The target is a DUF4245 domain-containing protein: MKRTLGISIMATVALFASACGSGEEATQTETNTETTSTAERGGTSTITFALPDGVSEVADYSPTDGWTKSYTDNPENPTIVIRVSDDLGRTPDADSTVGVLRGEAMLNGAYGPDWSPGEVEKLEVDNADIGIEYSFSTKQEDADITGTWFLLSHDESEKVAGVEVIGTDVSPALVSQIRDSLEYTP

Starting antibody Fv, numbered sequentially along its heavy (H:) and light (L:) chains, with target residues left unprefixed: VH: QVQLVQSGAEVKKPGSSVKVSCKASGGSSSSPPISWVRQAPGQGLEYLGEVTPTLGTINYNKKFKGRVTITADKSTSTAYMELSSLRSEDTAVYYCARLEYDWLDRTYTISYWGQGTMVTVSS VL: DVVMTQSPLSLPVTLGQPASISCRSSQSRRRRSSSRTLNWFQQRPGQSPRRLIYKVSNRASGVPDRFSGSGSGTDFTLKISRVEAEDVGVYYCMQYLQQPATFGQGTKLEIK

A model of the two together, with the target as the first chain:
């Protein structure tokens, strides 16, 4: 049917498609190929992201510290865990909420005795008035564990939605995939 | 195989200090987080605090803050607990213990205990 | 501090009979129950404590299956299905959801 796919095929077709008249921009066929996305989405009605390959929802997850859904690569031996919340229940905005989460981690040991702050970055997502990306690390035995919070708030909702990515096998590419796929509907 | 080996028994006078060592060996970590717990004769367990080898982070039970110093030496895989201004009520067995954190559930446990070090404070 | 209250404090049991020890936590300042942080330790006479149960219901390596843990919210139970002579000792619950870690008072299990 509509197959716009292989690069070698596209090169051949592009030559013929270029001959198809002035109204065809060379790039609109690339736009149409993007409609073939097969990425599954995780999250809630408020905040969603593209699920990484091999990651699936944890059955019967009990809400913990405001996180209400959990995803993992392997329920028997997790190396990646993604947690989601519509409302972390700390403060009405993402700036203040990251401060509370940092205090829970650093002062109250919520993420282990070896928790260490990383980088904070502004996160721009449609419909969010404030977005924060905050990285951190911790340890379990000799295993290095890295994590990232993505926090989004909308002034009128007075709720902070979040995604936490944490594990022993969380790559920068995985973090970027989630960041770039965040969708927020307050 | 995780092992925690503590220094030997101590007899101390009131007002002095004691320093107990705890050498960790075996297991996957050469310098695990170490907790300190004491037990007075015939009494229950009382948490003193902990140290982490990575950051040197130390969390003290505030009941003992000011008298307890907990340190670690990564190069020897040894943790230390020093208690100053000793009183007779500090007479106890002092345990070091391996503190474990589970990043999945954000929970703590103590997985293994040292043999204990008896500290007797008497004039 | 989170207060851990055990009952009974003294538990005489006939060999081969079940035993049950309760542990109740006070409310934590963190907004979650202590149900995920509850540990049980056994201290035999003259020995160091050893871990029996962590995370409410997980048996530590080498712990016989006659030991089980359960509970939720603030109320937790350690059960021994059939008490054996080697089970004599003091049993402690512990929480570490909130610093500092705190222990129950201990339950002394004796054979009658």
């Amino acid at each position: 049917m509509k197959r716009t796919l292989g690069i070698s095929i596209m090169a051949t077709v592009a030559l013929f498609a270029s001959a198809c008249g002035s109204g065809e921009e060379a790039t609109q066929t690339e736009t149409n190929t993007e409609t073939t996305s097969t990425a599954e989405r995780g999250g809630t009605s408020t905040i969603t992201f593209a699920l990484p390959d091999g990651v699936s929802e944890v059955a019967d997850y009990s809400p913990t510290d405001g996180w209400t859904k959990s995803y993992t690569d392997n329920p028997e031996n997790p190396t990646i865990v993604i947690r989601v919340s519509d409302d972390l229940g700390r403060t009405p905005d993402a700036d203040s909420t990251v401060g509370v989460l940092r205090g829970e981690a650093m002062l109250n040991g919520a993420y282990g005795p070896d928790w260490s702050p990383g980088e904070v970055e502004k996160l721009e997502v449609d419909n969010a008035d404030i977005g924060i990306e905050y990285s951190f690390s911790t340890k379990q035995e000799d295993a290095d564990i890295t994590g990232t919070w993505f926090l989004l708030s909308h002034d009128e909702s007075e709720k902070v939605a979040g995604v936490e990515v944490i594990g022993t096998d969380v790559s920068p590419a995985l973090v970027s995939q989630i960041r770039d796929s965040l969708e927020y509907t307050p | 195989q995780v092992q925690l080996v503590q220094s030997g028994a101590e007899v101390k006078k009131p007002g002095s200090s004691v320093k107990v060592s705890c050498k960790a060996s075996g297991g996957s970590s050469s310098s695990p987080p170490i907790s300190w717990v004491r037990q007075a004769p015939g009494q229950g367990l009382e948490y003193l605090g902990e140290v982490t080898p990575t950051l040197g982070t130390i969390n003290y039970n505030k009941k003992f803050k000011g008298r307890v110093t907990i340190t670690a030496d990564k190069s020897t895989s040894t943790a230390y607990m020093e208690l100053s201004s000793l009183r007779s009520e500090d007479t106890a067995v002092y345990y070091c213990a391996r503190l474990e954190y589970d990043w999945l559930d954000r929970t703590y446990t103590i997985s293994y205990w040292g043999q204990g070090t008896m500290v007797t404070v008497s004039s | 501090d989170v207060v851990m209250t055990q009952s009974p404090l003294s538990l005489p049991v006939t060999l081969g009979q079940p035993a049950s020890i309760s542990c109740r936590s006070s409310q934590s300042r963190r907004r979650r129950s202590s149900s995920r942080t509850l540990n049980w330790f056994q201290q035999r006479p003259g020995q160091s404590p050893r871990r029996l149960i962590y995370k409410v219901s997980n048996r530590a390596s080498g712990v016989p299956d006659r030991f089980s843990g359960s509970g939720s919210g603030t109320d937790f139970t350690l059960k021994i299905s059939r008490v054996e002579a080697e089970d004599v000792g003091v049993y402690y619950c512990m929480q570490y959801l909130q610093q500092p870690a705190t222990f129950g008072q201990g339950t002394k299990l004796e054979i009658k």

All structures and effects described here come from computation, not from experiment.

For the binder carrying H:tryptophan 103 to leucine, in CDR-H3, the predicted association is strongly disfavored relative to the starting design, which serves as the template until bettered. The tryptophan lies against Pro78, Thr79, Val81, Gln140, Ile145, Ile166 and Gly167, and its backbone hydrogen bonds to Gln140. The mutant cannot be reliably placed, perhaps because leucine covers too little of this largely nonpolar patch.

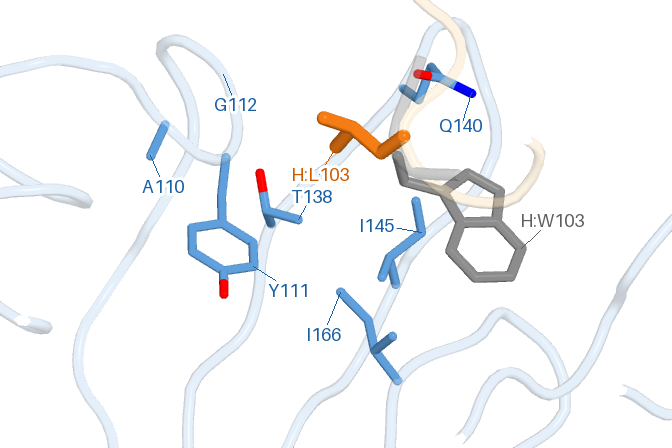
H:tryptophan 103 to leucine, with the old side chain gray, the new one orange, and target residues including Gln140, Ile145 and Ile166 blue. In every panel, a dashed line is a polar contact in that particular model; only those that persist from model to model count as bonds in the text.

Mutating H:leucine 55 to tyrosine, in CDR-H2, has essentially no effect on predicted binding. Leucine rests against Asp114, whereas tyrosine meets Met106 and Trp115 and hydrogen bonds to the Trp115 backbone. A main-chain hydrogen bond also appears between L:Arg31 and Asp65. These new contacts bring no net advantage, and leucine stays.

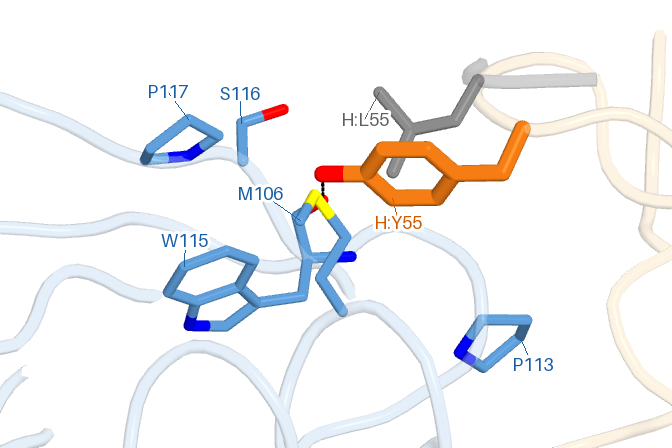
H:leucine 55 to tyrosine near Met106, Pro113 and Trp115, with the old binder superposed on the new pose.

Compared with the template, the design carrying L:arginine 32 to lysine, in CDR-L1, shows no appreciable change in computed affinity. Arginine leans on Thr64, while lysine only grazes Thr64 and Asp65. With the positive charge preserved, close packing here seems dispensable. The template is unchanged.

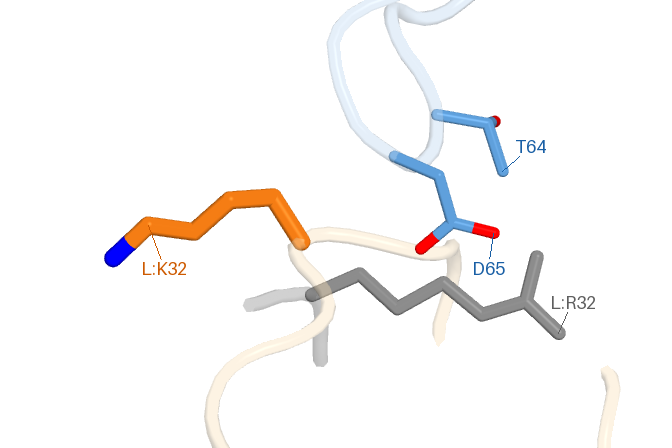
L:arginine 32 to lysine beside Thr64 and Asp65.

As a result of mutating H:tryptophan 103 to glutamine, predicted affinity decreases sharply. No dependable model of the complex emerges. A flexible, polar amide is presumably a poor substitute for the broad indole ring against Val81, Ile145 and Ile166, and tryptophan is retained.

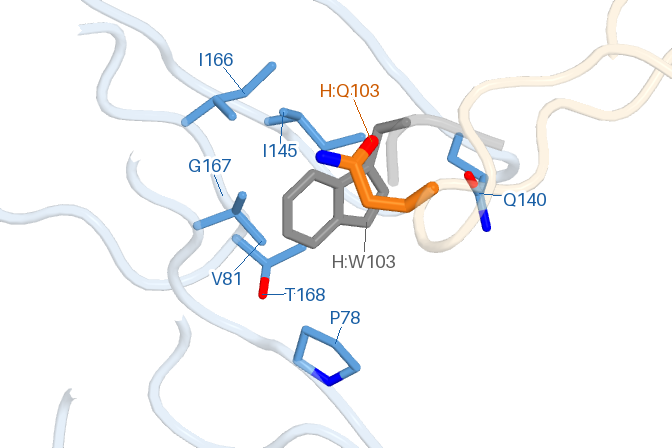
H:tryptophan 103 to glutamine, superposed on the earlier pose, among Val81, Gln140, Ile145 and Ile166.

For the H:aspartate 105 to arginine variant, in CDR-H3, binding is expected to deteriorate greatly. Aspartate only brushes Arg83, so direct contacts hardly explain why the mutant has no well-defined placement. Reversing the charge near Arg83 might cause repulsion, or it might disturb the binder's loop. The mutation is dropped.

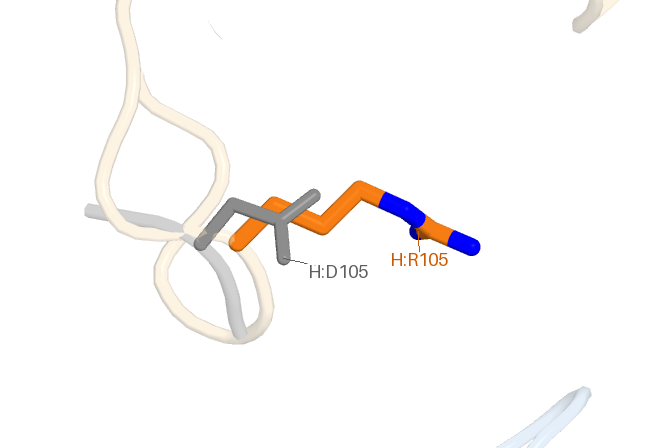
H:aspartate 105 to arginine, with no target residue close enough to be drawn.

For the binder carrying L:glutamine 99 to threonine, in CDR-L3, the modelled association is on par with the template. Glutamine skims Leu107, Asn108 and Gly109, while the shorter, branched threonine settles against Asn108. Trading light contacts for a more localized one appears neutral, and glutamine is kept.

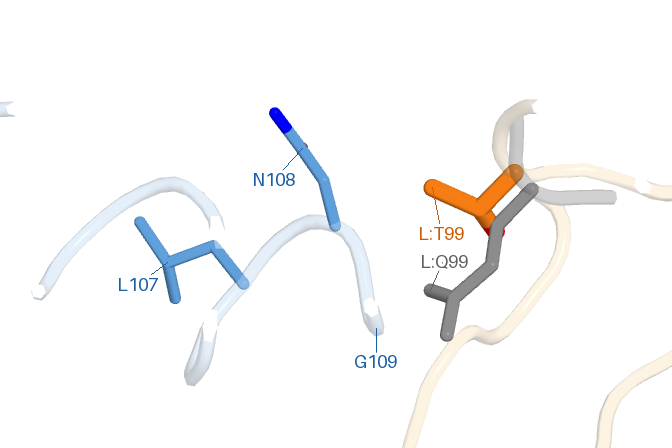
L:glutamine 99 to threonine alongside Leu107, Asn108 and Gly109.

Mutating H:arginine 106 to tryptophan, in CDR-H3, severely weakens predicted binding. Arginine lies against Asp65 and Tyr111, forming a salt bridge with the former and a hydrogen bond with the latter. Tryptophan offers bulk but no charge to complement the carboxylate, which may be why no convincing complex is found. The template keeps arginine.

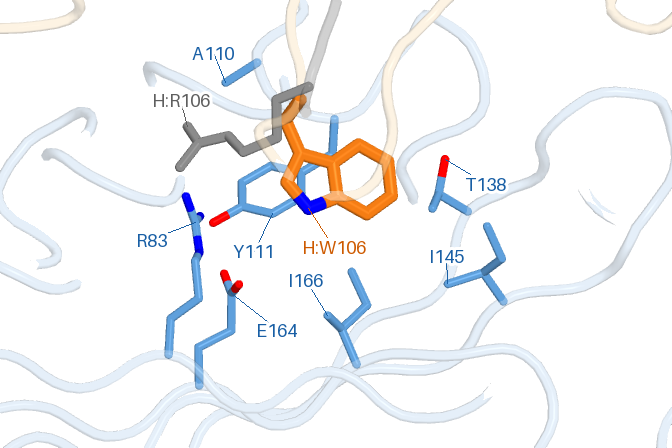
H:arginine 106 to tryptophan with Arg83, Tyr111, Glu164 and Ile166.

Compared with the template, the design carrying H:tryptophan 103 to tyrosine shows a large loss of computed affinity. Its position on the target is uncertain, and it is set aside. Aromatic character alone seems insufficient: the surface around Pro78, Ile145 and Ile166 probably calls for the size and shape of the fused indole rings.

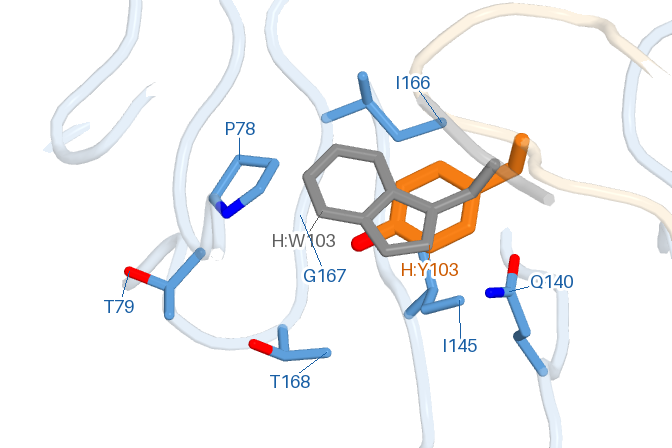
H:tryptophan 103 to tyrosine among Pro78, Gln140, Ile145 and Ile166.

As a result of mutating H:tyrosine 101 to aspartate, in CDR-H3, predicted affinity falls steeply. Tyrosine lies along the target loop at Tyr111, Gly112 and Pro113 and hydrogen bonds to the Ala110 backbone. Aspartate, short and costly to desolvate, is unlikely to reproduce that fit. It yields no trustworthy bound structure and is not adopted.

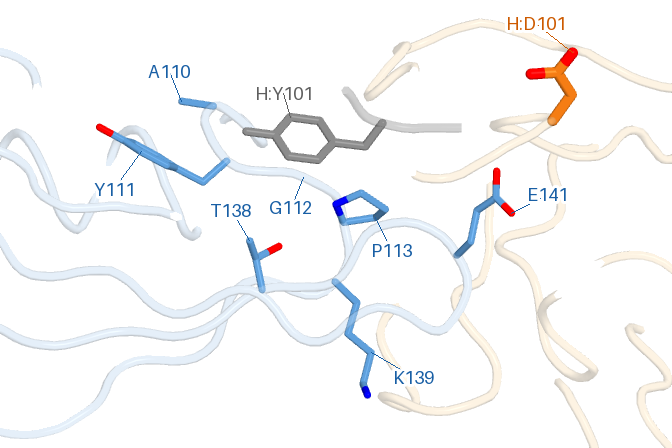
H:tyrosine 101 to aspartate, superposed on the earlier pose, near Ala110, Tyr111, Pro113 and Glu141.

For the H:tyrosine 101 to lysine variant, binding is expected to deteriorate greatly. The bound arrangement is again unresolved, and tyrosine remains. Since both charges fare badly, the likelier cause is the loss of a flat, neutral ring against Tyr111, Gly112 and Pro113, together with the bond to Ala110.

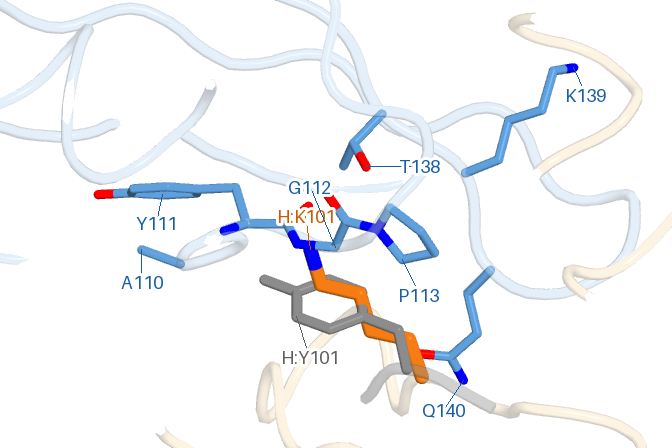
H:tyrosine 101 to lysine, superposed on the earlier pose, near Ala110, Tyr111, Pro113 and Lys139.

For the binder carrying H:arginine 106 to alanine, the predicted association is strongly disfavored relative to the template. A methyl group can supply neither the salt bridge to Asp65 nor the hydrogen bond to Tyr111, and no reliable complex results. That small and large replacements both suffer suggests a need for the chemistry of arginine, which is retained.

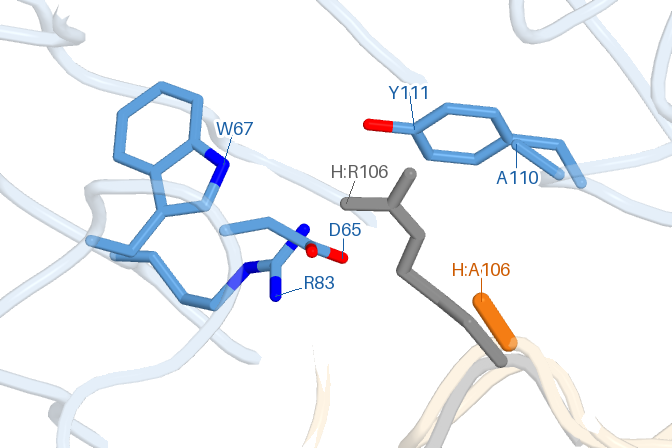
H:arginine 106 to alanine with Asp65, Trp67 and Tyr111.

Mutating L:arginine 36 to threonine, in CDR-L1, has no appreciable effect on modelled binding. The hydrogen bond to Thr64 disappears and threonine makes no lasting contact, while elsewhere H:Trp103 picks up Thr168. The lost bond either contributes little or is offset by that gain. The template stands.

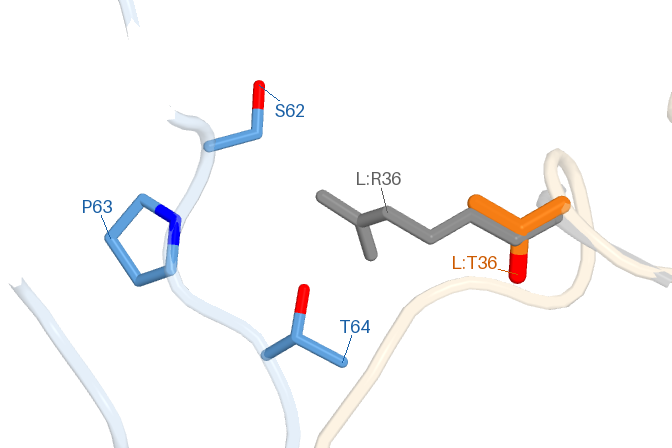
L:arginine 36 to threonine near Ser62, Pro63 and Thr64.

Compared with the template, the design carrying H:tyrosine 101 to alanine shows a large loss of predicted affinity. It cannot be positioned with any certainty and is discarded. Alanine introduces no charge, which strengthens the inference that tyrosine's own contacts, from Ala110 to Pro113, are what matter here.

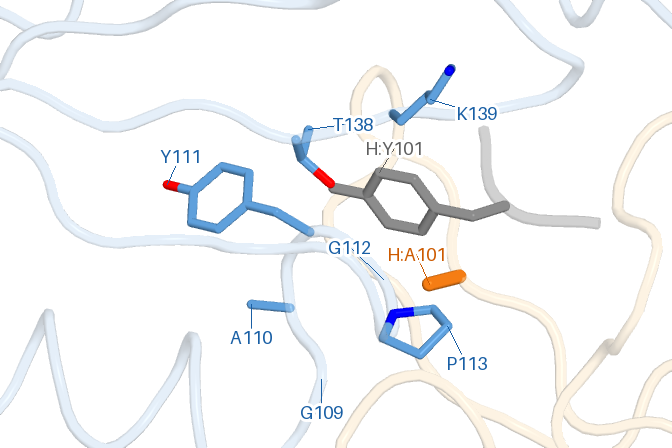
H:tyrosine 101 to alanine beside Ala110, Tyr111, Gly112 and Pro113.

As a result of mutating H:tyrosine 108 to phenylalanine, in CDR-H3, computed affinity decreases sharply. Tyrosine covers Gly109, Gly112 and Pro113 and hydrogen bonds to the backbones of both glycines. Phenylalanine lacks only the hydroxyl, yet gives no dependable complex, suggesting that this group anchors the ring to the target's exposed main chain. Tyrosine is kept.

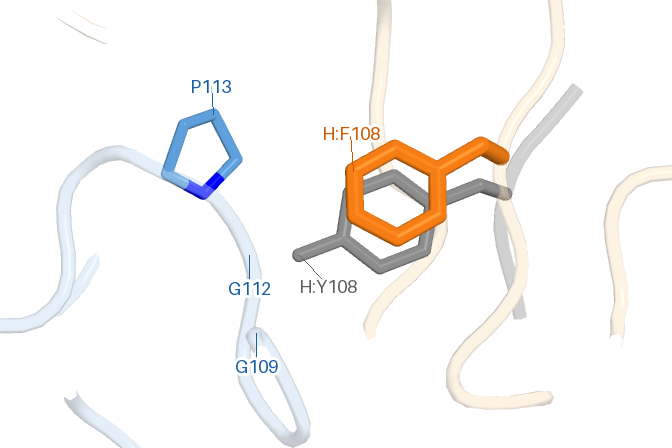
H:tyrosine 108 to phenylalanine with Gly109, Gly112 and Pro113.

For the H:leucine 104 to tyrosine variant, in CDR-H3, binding is predicted to improve. Leucine contacts Pro78 and hydrogen bonds through its backbone to Arg83. Tyrosine preserves these interactions and also reaches Val81, on a target strand. Elsewhere, H:Leu55 now meets Pro113 and H:Trp103 meets Thr168. The larger ring plausibly extends the nonpolar coverage next to H:Trp103. This design becomes the template.

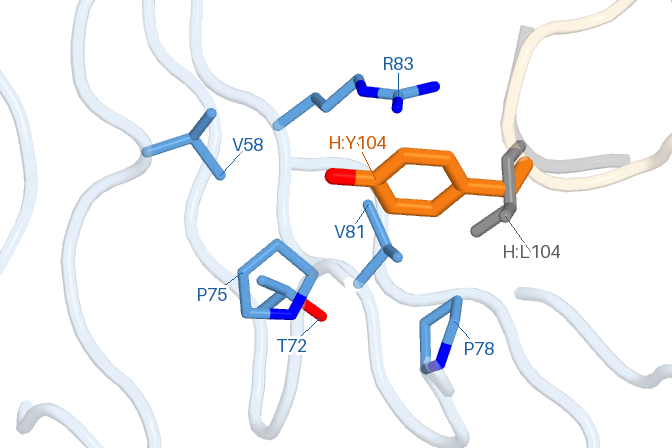
H:leucine 104 to tyrosine among Pro75, Pro78, Val81 and Arg83.

For the binder carrying H:serine 111 to alanine, near the base of CDR-H3, the predicted association is favored over the new template. Neither residue makes a persistent contact with the target, so the interface does not explain the gain. An effect on loop conformation is possible but unproven. The mutation is carried forward.

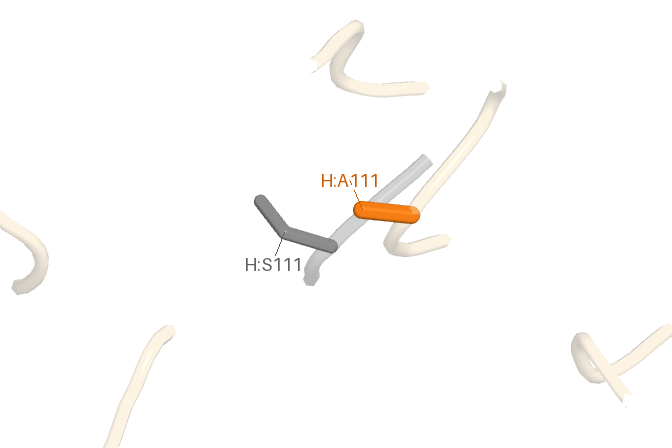
H:serine 111 to alanine, with no target residue near enough to be shown.

The best design combines H:leucine 104 to tyrosine with H:serine 111 to alanine. Its interface is modelled with confidence, and its predicted binding is far better than that of the starting design.

Final sequence: VH: QVQLVQSGAEVKKPGSSVKVSCKASGGSSSSPPISWVRQAPGQGLEYLGEVTPTLGTINYNKKFKGRVTITADKSTSTAYMELSSLRSEDTAVYYCARLEYDWYDRTYTIAYWGQGTMVTVSS VL: DVVMTQSPLSLPVTLGQPASISCRSSQSRRRRSSSRTLNWFQQRPGQSPRRLIYKVSNRASGVPDRFSGSGSGTDFTLKISRVEAEDVGVYYCMQYLQQPATFGQGTKLEIK

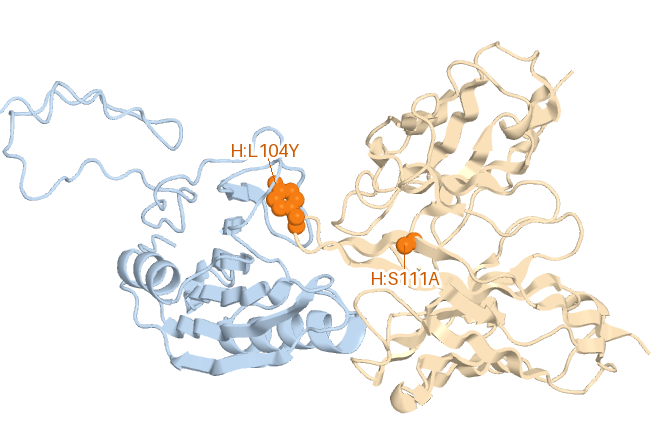
The whole final complex, with the target pale blue, the binder pale orange, and the mutated side chains H:Tyr104 and H:Ala111 as orange spheres.

The predictions favor a binder that grips this target chiefly through CDR-H3. The nonpolar surface around Pro78, Val81, Ile145 and Ile166 is best served by tryptophan at H:103, with tyrosine preferred to leucine at H:104. The target loop from Gly109 to Pro113 calls for tyrosines at H:101 and H:108, the latter with its hydroxyl available to the backbone. Asp65 and Tyr111 are matched by arginine at H:106. Aspartate at H:105 and alanine at H:111 are also preferred over the alternatives tried, despite little or no direct contact.

The changes to avoid, according to the models, are smaller side chains at H:103, charged or truncated ones at H:101, arginine at H:105, and removal of either the H:106 charge or the H:108 hydroxyl. Positions H:55, L:32, L:36 and L:99 each tolerate the one substitution examined, but without a gain in predicted affinity.